Walking through a computed binder design against a DUF2383 domain protein

The target is a DUF2383 domain-containing protein from Alteromonas lipolytica, and the binder is a small designed protein of 84 residues.

Target sequence: MFIDLLRTGEKTYQQAAQQHANPQYKTAIFVLKNEKRHALRLLENQDYQQCDSPMADDDKHRLTALLERYKQPLALEDFIEIEQRLLSCLHGSLTRISPCALSLNLRKIAVRQQQCLEKLSLQQNGSGLL

Starting binder, the first reference: VSVDKEEIEDVKLFKKFVKEFIKVLKKGGGGNKEAKKEFLEFAADFVRDLLETAEDEEEDEEDEEYREELIRLLKELLRLLRRA

Modelled complex:
């Protein structure tokens, strides 16, 4: 589920960047795309095949809804909201998981995503350019 | 984490978008110039982080060519962002 969200997000951002005319929008979307790719590489380079998914049933419903939202035409502010919700689900799951290689990599992903979204949100609030 | 051909193509595409954005900024038709410059500084920080990661990673002989190309592209992109 979480890996599928990362892959779907990467593909969605690739398409959105190609279809939009505004170069600032394209640049911001591409940052989001590269964050998804970085997260995927971090998870795919580790052997977690024996680890269970960390997601609770409540998070599963929220993640399924996020997959459906990616399929809709969205503005940059909607993508930032989707990513903020994903990050919130990830933080919630990390409080329930015992320390392991998977949880360490998920914490790295969460920290990086938090920093990226903070910078993008400041640009969104301060500029109105996106 | 290995550099591959797809990552190089992604950085080339990102560079193209940044060039287009810088053209809009120089023409003055993009609204608030200060906010746009702040966004370019954010993009520069992002590229600097990518460059540090690429420079810190040591690769096998087979992957070193991709790593060197990525470093070259990221340095060029960072120069473009700082000149804006």
């Amino acid at each position: 589920m979480f890996i599928d969200l990362l892959r779907t997000g990467e593909k969605t951002y690739q398409q959105a960047a190609q279809q939009h005319a505004n170069p600032q929008y394209k640049t911001a979307i591409f940052v989001l795309k590269n964050e998804k790719r970085h997260a995927l590489r971090l998870l795919e380079n580790q052997d977690y095949q024996q680890c269970d998914s960390p997601m609770a049933d409540d998070d599963k419903h929220r993640l399924t809804a996020l997959l459906e939202r990616y399929k809709q035409p969205l503005a940059l502010e909607d993508f930032i909201e989707i990513e903020q919700r994903l990050l919130s689900c990830l933080h919630g799951s990390l409080t329930r998981i015992s320390p392991c290689a998977l949880s360490l990599n998920l914490r790295k992903i969460a920290v990086r995503q938090q920093q990226c979204l903070e910078k993008l949100s400041l640009q969104q609030n301060g500029s109105g350019l996106l | 984490v290995s550099v591959d051909k797809e990552e190089i193509e992604d950085v080339k595409l990102f560079k193209k978008f940044v060039k287009e954005f810088i053209k809009v900024l120089k023409k003055g038709g993009g609204g608030n110039k200060e906010a746009k410059k702040e966004f370019l500084e954010f993009a520069a920080d992002f590229v600097r982080d990518l460059l540090e990661t690429a420079e810190d990673e040591e690769e096998d002989e087979e992957d070193e060519e991709y790593r060197e190309e990525l470093i070259r592209l990221l340095k060029e992109l960072l120069r473009l962002l700082r000149r804006a």

Every structure and every effect described here was computed by a structure prediction model; nothing was measured, and no binding was tested.

The first round combined A35H + F46E, both on the binder's second helix. Upon these changes, the complex with the target was predicted to form more readily. Ala35 had only just reached the target's Gln123. His35 lay against Leu122, its side chain hydrogen-bonded to that residue's backbone, while its own backbone bonded to Gln123. Phe46 had rested on the target's Asn34 and Glu35; Glu46 kept only Glu35, a like charge. Histidine's ability to hydrogen bond may have helped, but the two changes came together and cannot be credited separately. Both were carried into the new reference.

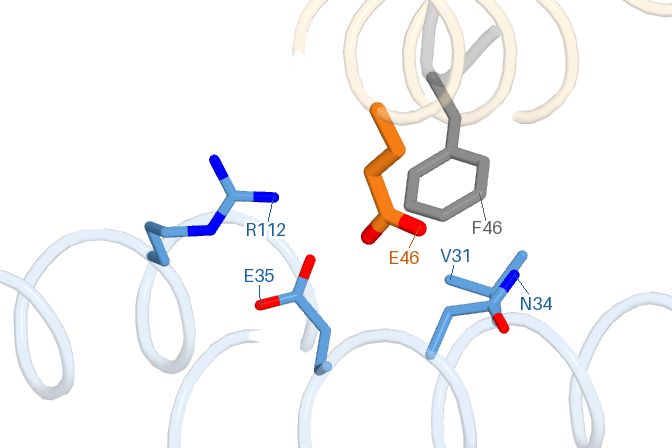
Close-up of F46E, with the old side chain in gray, the new one in orange and the target's Val31, Asn34, Glu35 and Arg112 in blue. Here and below, any dashes link polar atoms that lie close in one sampled model; a bond that most other predictions lack is treated as absent in the text.

The second round made D10Y, on the binder's first helix. This change was predicted to make the binder bind the target worse. In the reference, binder Asp10 formed a salt bridge with the target's Lys33, hydrogen-bonded to Gln14 and touched Phe30, though it also sat near the like charge of the target's Glu10. The model could not place Tyr10 with confidence. Tyrosine is much bulkier than aspartate, and probably did not fit easily into a spot that had held a small polar side chain. The reference kept Asp10.

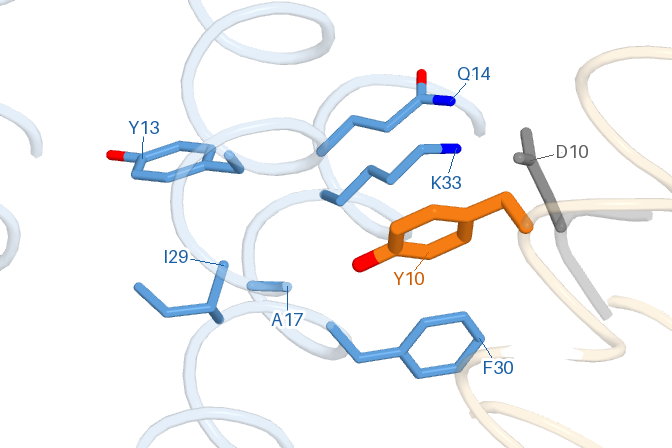
Close-up of D10Y, with the target's Tyr13, Gln14, Ala17, Ile29, Phe30 and Lys33.

The third round made F21E, further along the first helix. Following this change, predicted binding to the target was reduced. Phe21 had lain against the target's Pro23, Gln24 and Thr27, whereas Glu21 had no reliably modelled position. A likely reason is that a charged side chain is a poor substitute for a greasy aromatic ring beside a proline. Phe21 stayed in the reference.

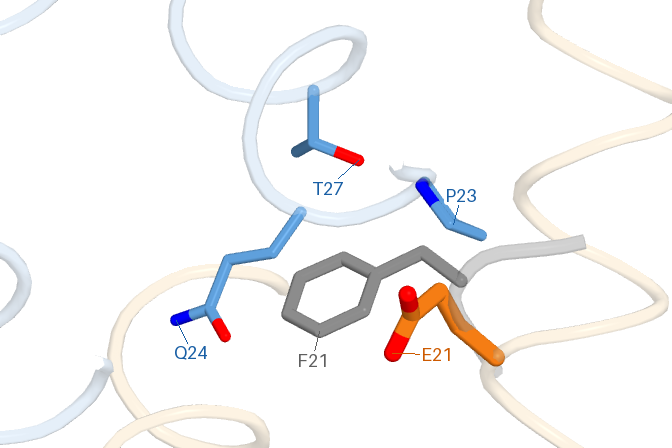
Close-up of F21E, with the target's Pro23, Gln24 and Thr27.

The fourth round combined N32P + H35A, the first in the loop between the helices and the second on helix 2. Relative to the reference, the binder's predicted affinity for the target was neither raised nor lowered to any clear degree. Asn32 had touched the target's Gly126; Pro32 came only marginally close to Asn125. Ala35 still lay against Leu122 and Gln123 but gave up the hydrogen bonds of His35. Elsewhere, binder Glu38 gained a salt bridge with the target's Lys119, which may have offset those losses. Neither change was carried forward, so Asn32 and His35 remained.

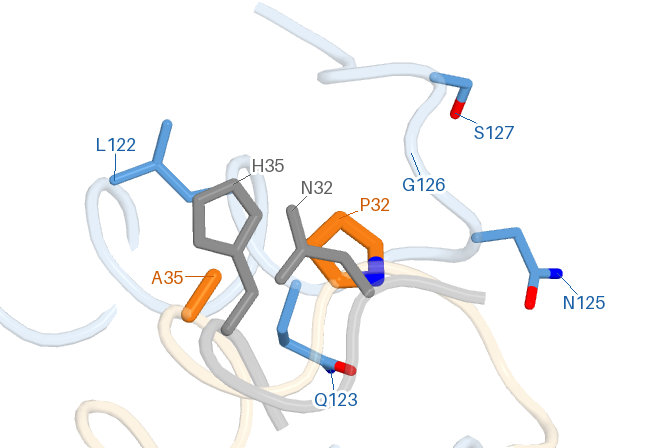
Close-up of H35A and N32P, with the target's Leu122, Gln123, Asn125, Gly126 and Ser127.

The fifth round made F14M, in the middle of the first helix. According to the structural model, this change decreased binding to the target. Phe14 had rested against the target's Phe30 and Val31, while Met14 kept only Phe30. Methionine is greasy too, but it lacks the flat aromatic ring, which may be what this spot favors. Phe14 was retained.

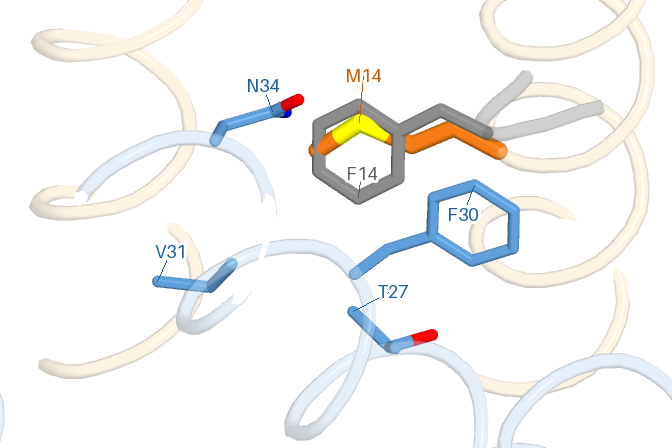
Close-up of F14M, with the target's Thr27, Phe30, Val31 and Asn34.

The sixth round made F14N at the same position. Upon this change, the complex was predicted to form far less readily. The contacts of Phe14 with Phe30 and Val31 were again at stake, and this time the model found no dependable placement for the new side chain. Asparagine is smaller and polar, so it probably could not replace the greasy surface that phenylalanine offered. The reference was unchanged.

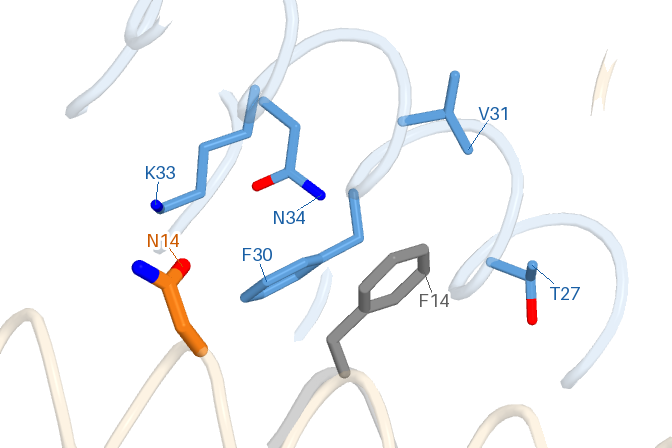
Close-up of F14N, laid onto the earlier design's pose, with the target's Thr27, Phe30, Val31, Lys33 and Asn34.

The seventh round made S2T, in the loop at the start of the binder. This change was predicted to make the binder bind the target about as well as before. Ser2 had come only just within reach of the target's Arg41, and Thr2 held no lasting contact at all. The position seems too peripheral for one extra methyl group to matter. Ser2 stayed.

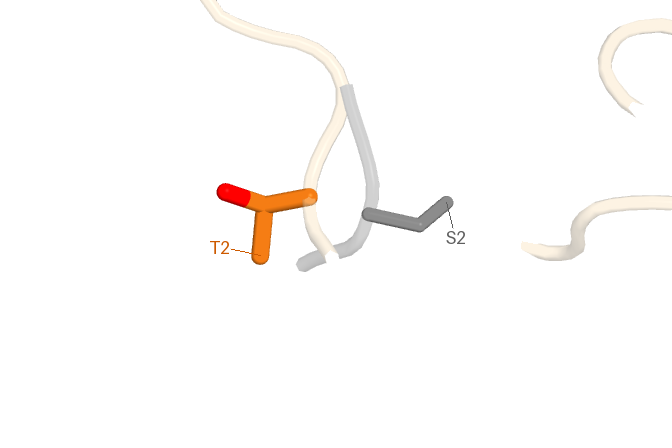
Close-up of S2T, with the old binder laid onto the new pose and no target residue near enough to be drawn.

The eighth round combined E6W + V24I + F39Y, the first two on helix 1 and the third on helix 2. Following these changes, predicted binding to the target was greatly reduced. Glu6 and Val24 had made only slight contact, with the target's Gln14 and Pro23 respectively. Phe39 was far more engaged, resting against Thr27, Ala28, Val31, Leu120 and Gln123. None of the three new side chains could be placed confidently. Tyrosine's added hydroxyl may be unwelcome where phenylalanine sat among greasy neighbors, but the round cannot show which change did the harm. All three were dropped.

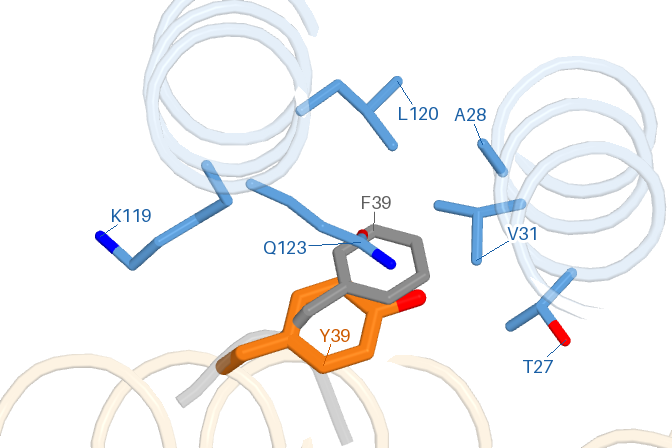
Close-up of F39Y, with the target's Thr27, Ala28, Val31, Lys119, Leu120 and Gln123.

The ninth round combined D10N + F17Y + H35A, two changes on helix 1 and one on helix 2. Relative to the reference, the binder's predicted affinity for the target was raised. Asn10 kept the hydrogen bond to the target's Gln14 and still touched Lys33, but no longer formed a salt bridge. Tyr17 stayed against Lys26 and Phe30, though it lost Ala17, and Ala35 kept only Gln123. Binder Glu7 gained a salt bridge with Arg37, and binder Glu46 a hydrogen bond to Asn34. Removing a negative charge near the target's Glu10 may have helped, but the credit belongs to the set. All three changes entered the reference.

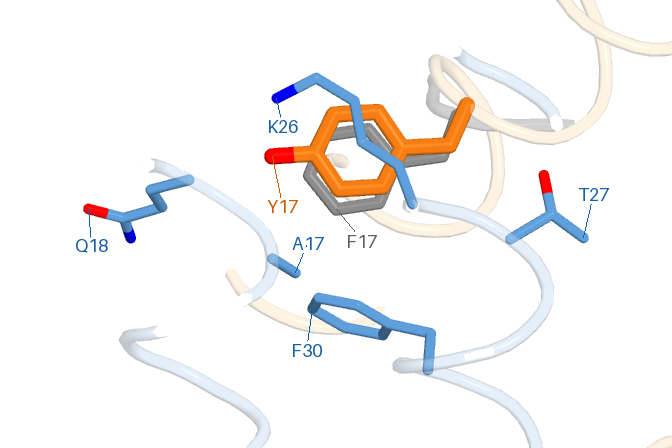
Close-up of F17Y, with the target's Ala17, Gln18, Lys26, Thr27 and Phe30.

The tenth round made F39H, on helix 2. According to the structural model, this change decreased binding to the target by a wide margin. Phe39 had touched Thr27, Ala28, Val31, Lys119, Leu120 and Gln123. His39 formed hydrogen bonds, to Gln123 and to the backbone of Gln24, but lost Thr27, Val31, Lys119 and Leu120. Histidine is aromatic yet more polar, and its new bonds apparently did not repay the lost greasy contact. Phe39 was kept.

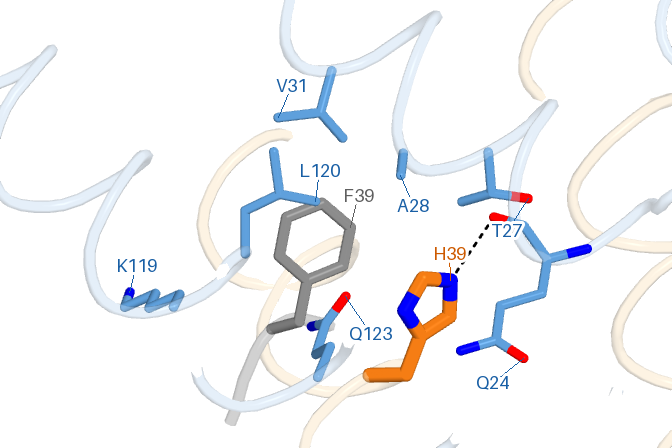
Close-up of F39H, with the target's Gln24, Thr27, Ala28, Val31, Lys119, Leu120 and Gln123.

The eleventh round made E46H, on helix 2. Upon this change, the complex was predicted to form more readily. Glu46 had touched Val31, Asn34 and Glu35, with a hydrogen bond to Asn34, but it sat beside the like charge of Glu35. His46 kept the hydrogen bond and the contacts with Val31 and Glu35. Relief from that repulsion is a plausible reason, although the binder also shifted as a whole, and binder Asp4 and Glu6 both gained salt bridges with the target's Arg37. His46 joined the reference.

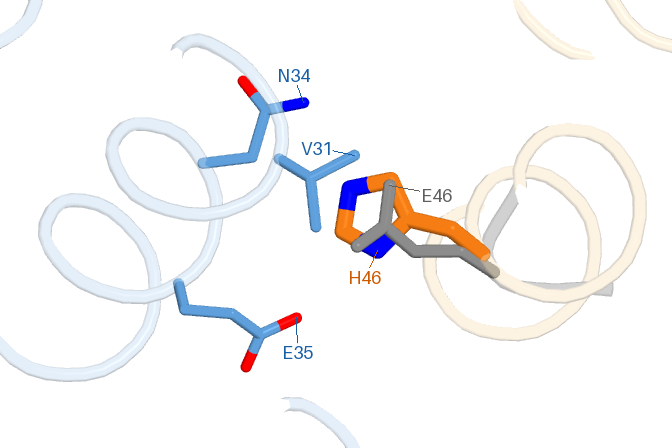
Close-up of E46H, with the old binder laid onto the new pose and the target's Val31, Asn34 and Glu35.

The twelfth round made F39H again, now against the newer reference. This change was predicted to make the binder bind the target much worse. In the shifted pose, Phe39 lay against Gln24, Thr27 and Ala28, and its backbone hydrogen-bonded to Gln123. His39 touched Ala28 and Gln123 and bonded to the latter through its side chain, but lost Gln24 and Thr27. As before, a more polar ring seems a poor exchange for phenylalanine here. The reference kept Phe39.

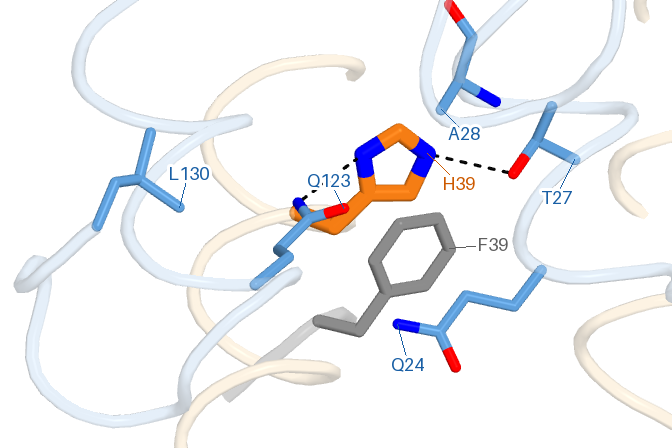
Close-up of F39H in the newer reference, with the target's Gln24, Thr27, Ala28, Gln123 and Leu130.

The thirteenth round made Y17F, on helix 1, undoing one of the changes from the ninth. Following this change, predicted binding to the target was reduced. Tyr17 had touched Lys26 and Phe30; Phe17 touched both and added Ala17 and Gln18. Elsewhere, binder Phe42 lost Gln123, and binder Thr53 lost its hydrogen bond to Arg112. The local contacts do not explain the result, since phenylalanine appeared to gain at its own position. Tyr17 remained.

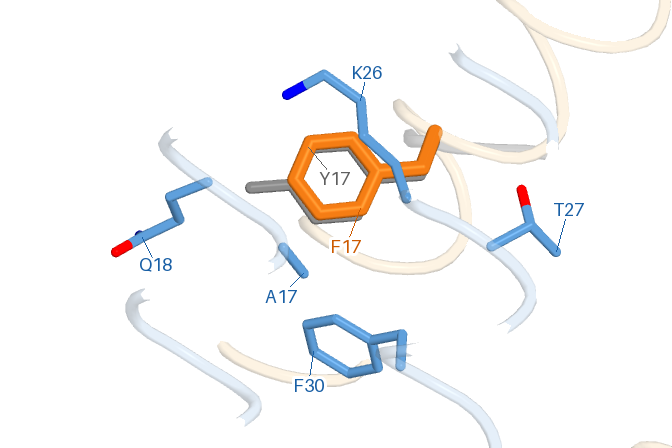
Close-up of Y17F, with the target's Ala17, Gln18, Lys26, Thr27 and Phe30.

The fourteenth round made V1S, at the very start of the binder. Relative to the reference, the binder's predicted affinity for the target was raised. Val1 had rested on Arg41, Leu42 and Asn45, while Ser1 made only a glancing contact with Arg41. Those losses do not account for the gain. Binder Asp45, on helix 2, did acquire a salt bridge with the target's Lys119, and this pairing of opposite charges may have contributed. Ser1 was carried forward.

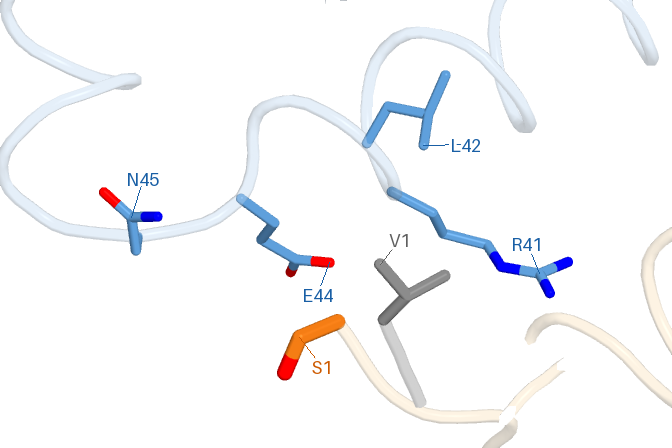
Close-up of V1S, with the target's Arg41, Leu42, Glu44 and Asn45.

The fifteenth round made A43L, on helix 2. According to the structural model, this change increased binding to the target. Ala43 had no lasting contact, whereas Leu43 reached Thr27. Binder Asn10 also came to rest on Phe30, while binder Glu20 lost Pro23 and binder Phe39 lost Thr27. Leucine's larger greasy side chain probably filled space that alanine left open. Leu43 joined the reference.

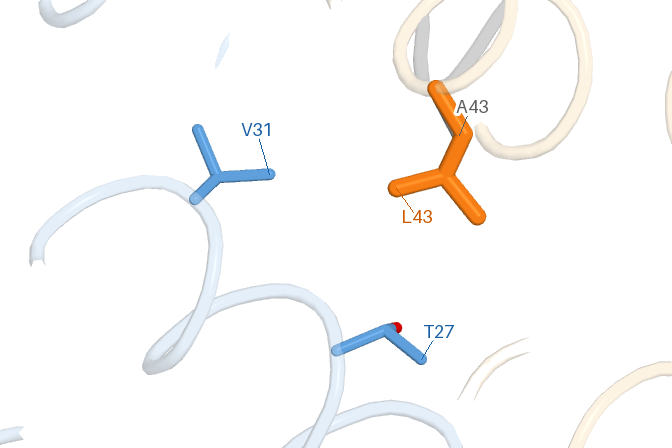
Close-up of A43L, with the target's Thr27 and Val31.

The sixteenth round combined F14Y + F42D + D45E, the first on helix 1 and the others on helix 2. Upon these changes, the complex was predicted to form far less readily. Tyr14 kept Phe30 but lost Thr27 and Val31. Asp42 kept Lys119 and hydrogen-bonded to Gln123, but lost Val31 and Leu120. Glu45 preserved the salt bridge with Lys119. Putting a charge where Phe42 had met greasy residues is a likely cause, though the three changes were not separated. None was kept.

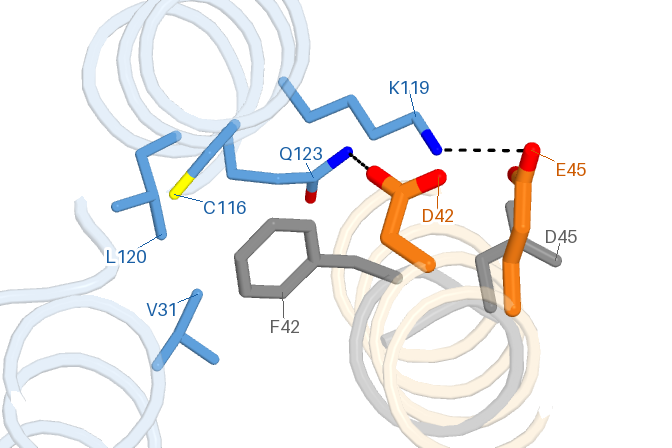
Close-up of F42D and D45E, with the target's Val31, Cys116, Lys119, Leu120 and Gln123.

The reference from the fifteenth round therefore stood as the best design, predicted to bind far better than the starting one. It differs from the start by V1S, D10N, F17Y, A43L and F46H.

Final binder: SSVDKEEIENVKLFKKYVKEFIKVLKKGGGGNKEAKKEFLEFLADHVRDLLETAEDEEEDEEDEEYREELIRLLKELLRLLRRA

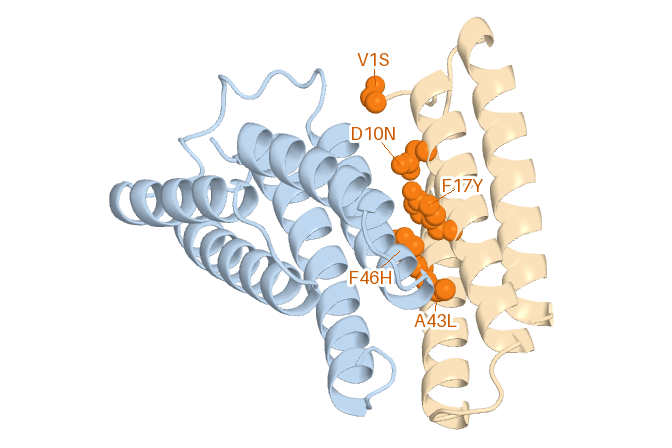
The whole final complex, with the target in pale blue, the binder in pale orange and the side chains that differ from the start as orange spheres.

Taken together, the predictions favor a binder that lays greasy, mostly aromatic side chains from both helices across the target's helices. Positions 14 and 39 carry much of the interface, and both favor phenylalanine. At 14, methionine was worse and asparagine far worse; at 39, histidine failed badly twice. Tyrosine appeared at each only within losing combinations, so its own effect is unsettled. Phenylalanine is also favored over glutamate at 21, and probably over aspartate at 42, although that swap was never tested alone. Leucine at 43 is favored over alanine.

Around this greasy core, polarity has to be placed with care. Position 17 favors tyrosine over phenylalanine, for reasons the contacts leave open. Position 10 appears to want a small polar side chain: tyrosine was worse, and asparagine arrived within a winning set. Position 46, beside the target's Glu35, favors histidine over glutamate. Acidic residues at 6, 7, 45 and 57 face the target's Arg37, Lys119 and Arg41 in the final model, a sensible match of charges that no round tested in isolation.

The edges are more forgiving. Position 2 accepted serine or threonine equally, position 35 appeared in gains as both histidine and alanine, and position 1 favored serine over valine without a clear reason. What the predictions advise against is putting charged or strongly polar side chains where the phenylalanines sit, forcing bulk in at position 10, and assuming that a new hydrogen bond will make up for lost greasy contact.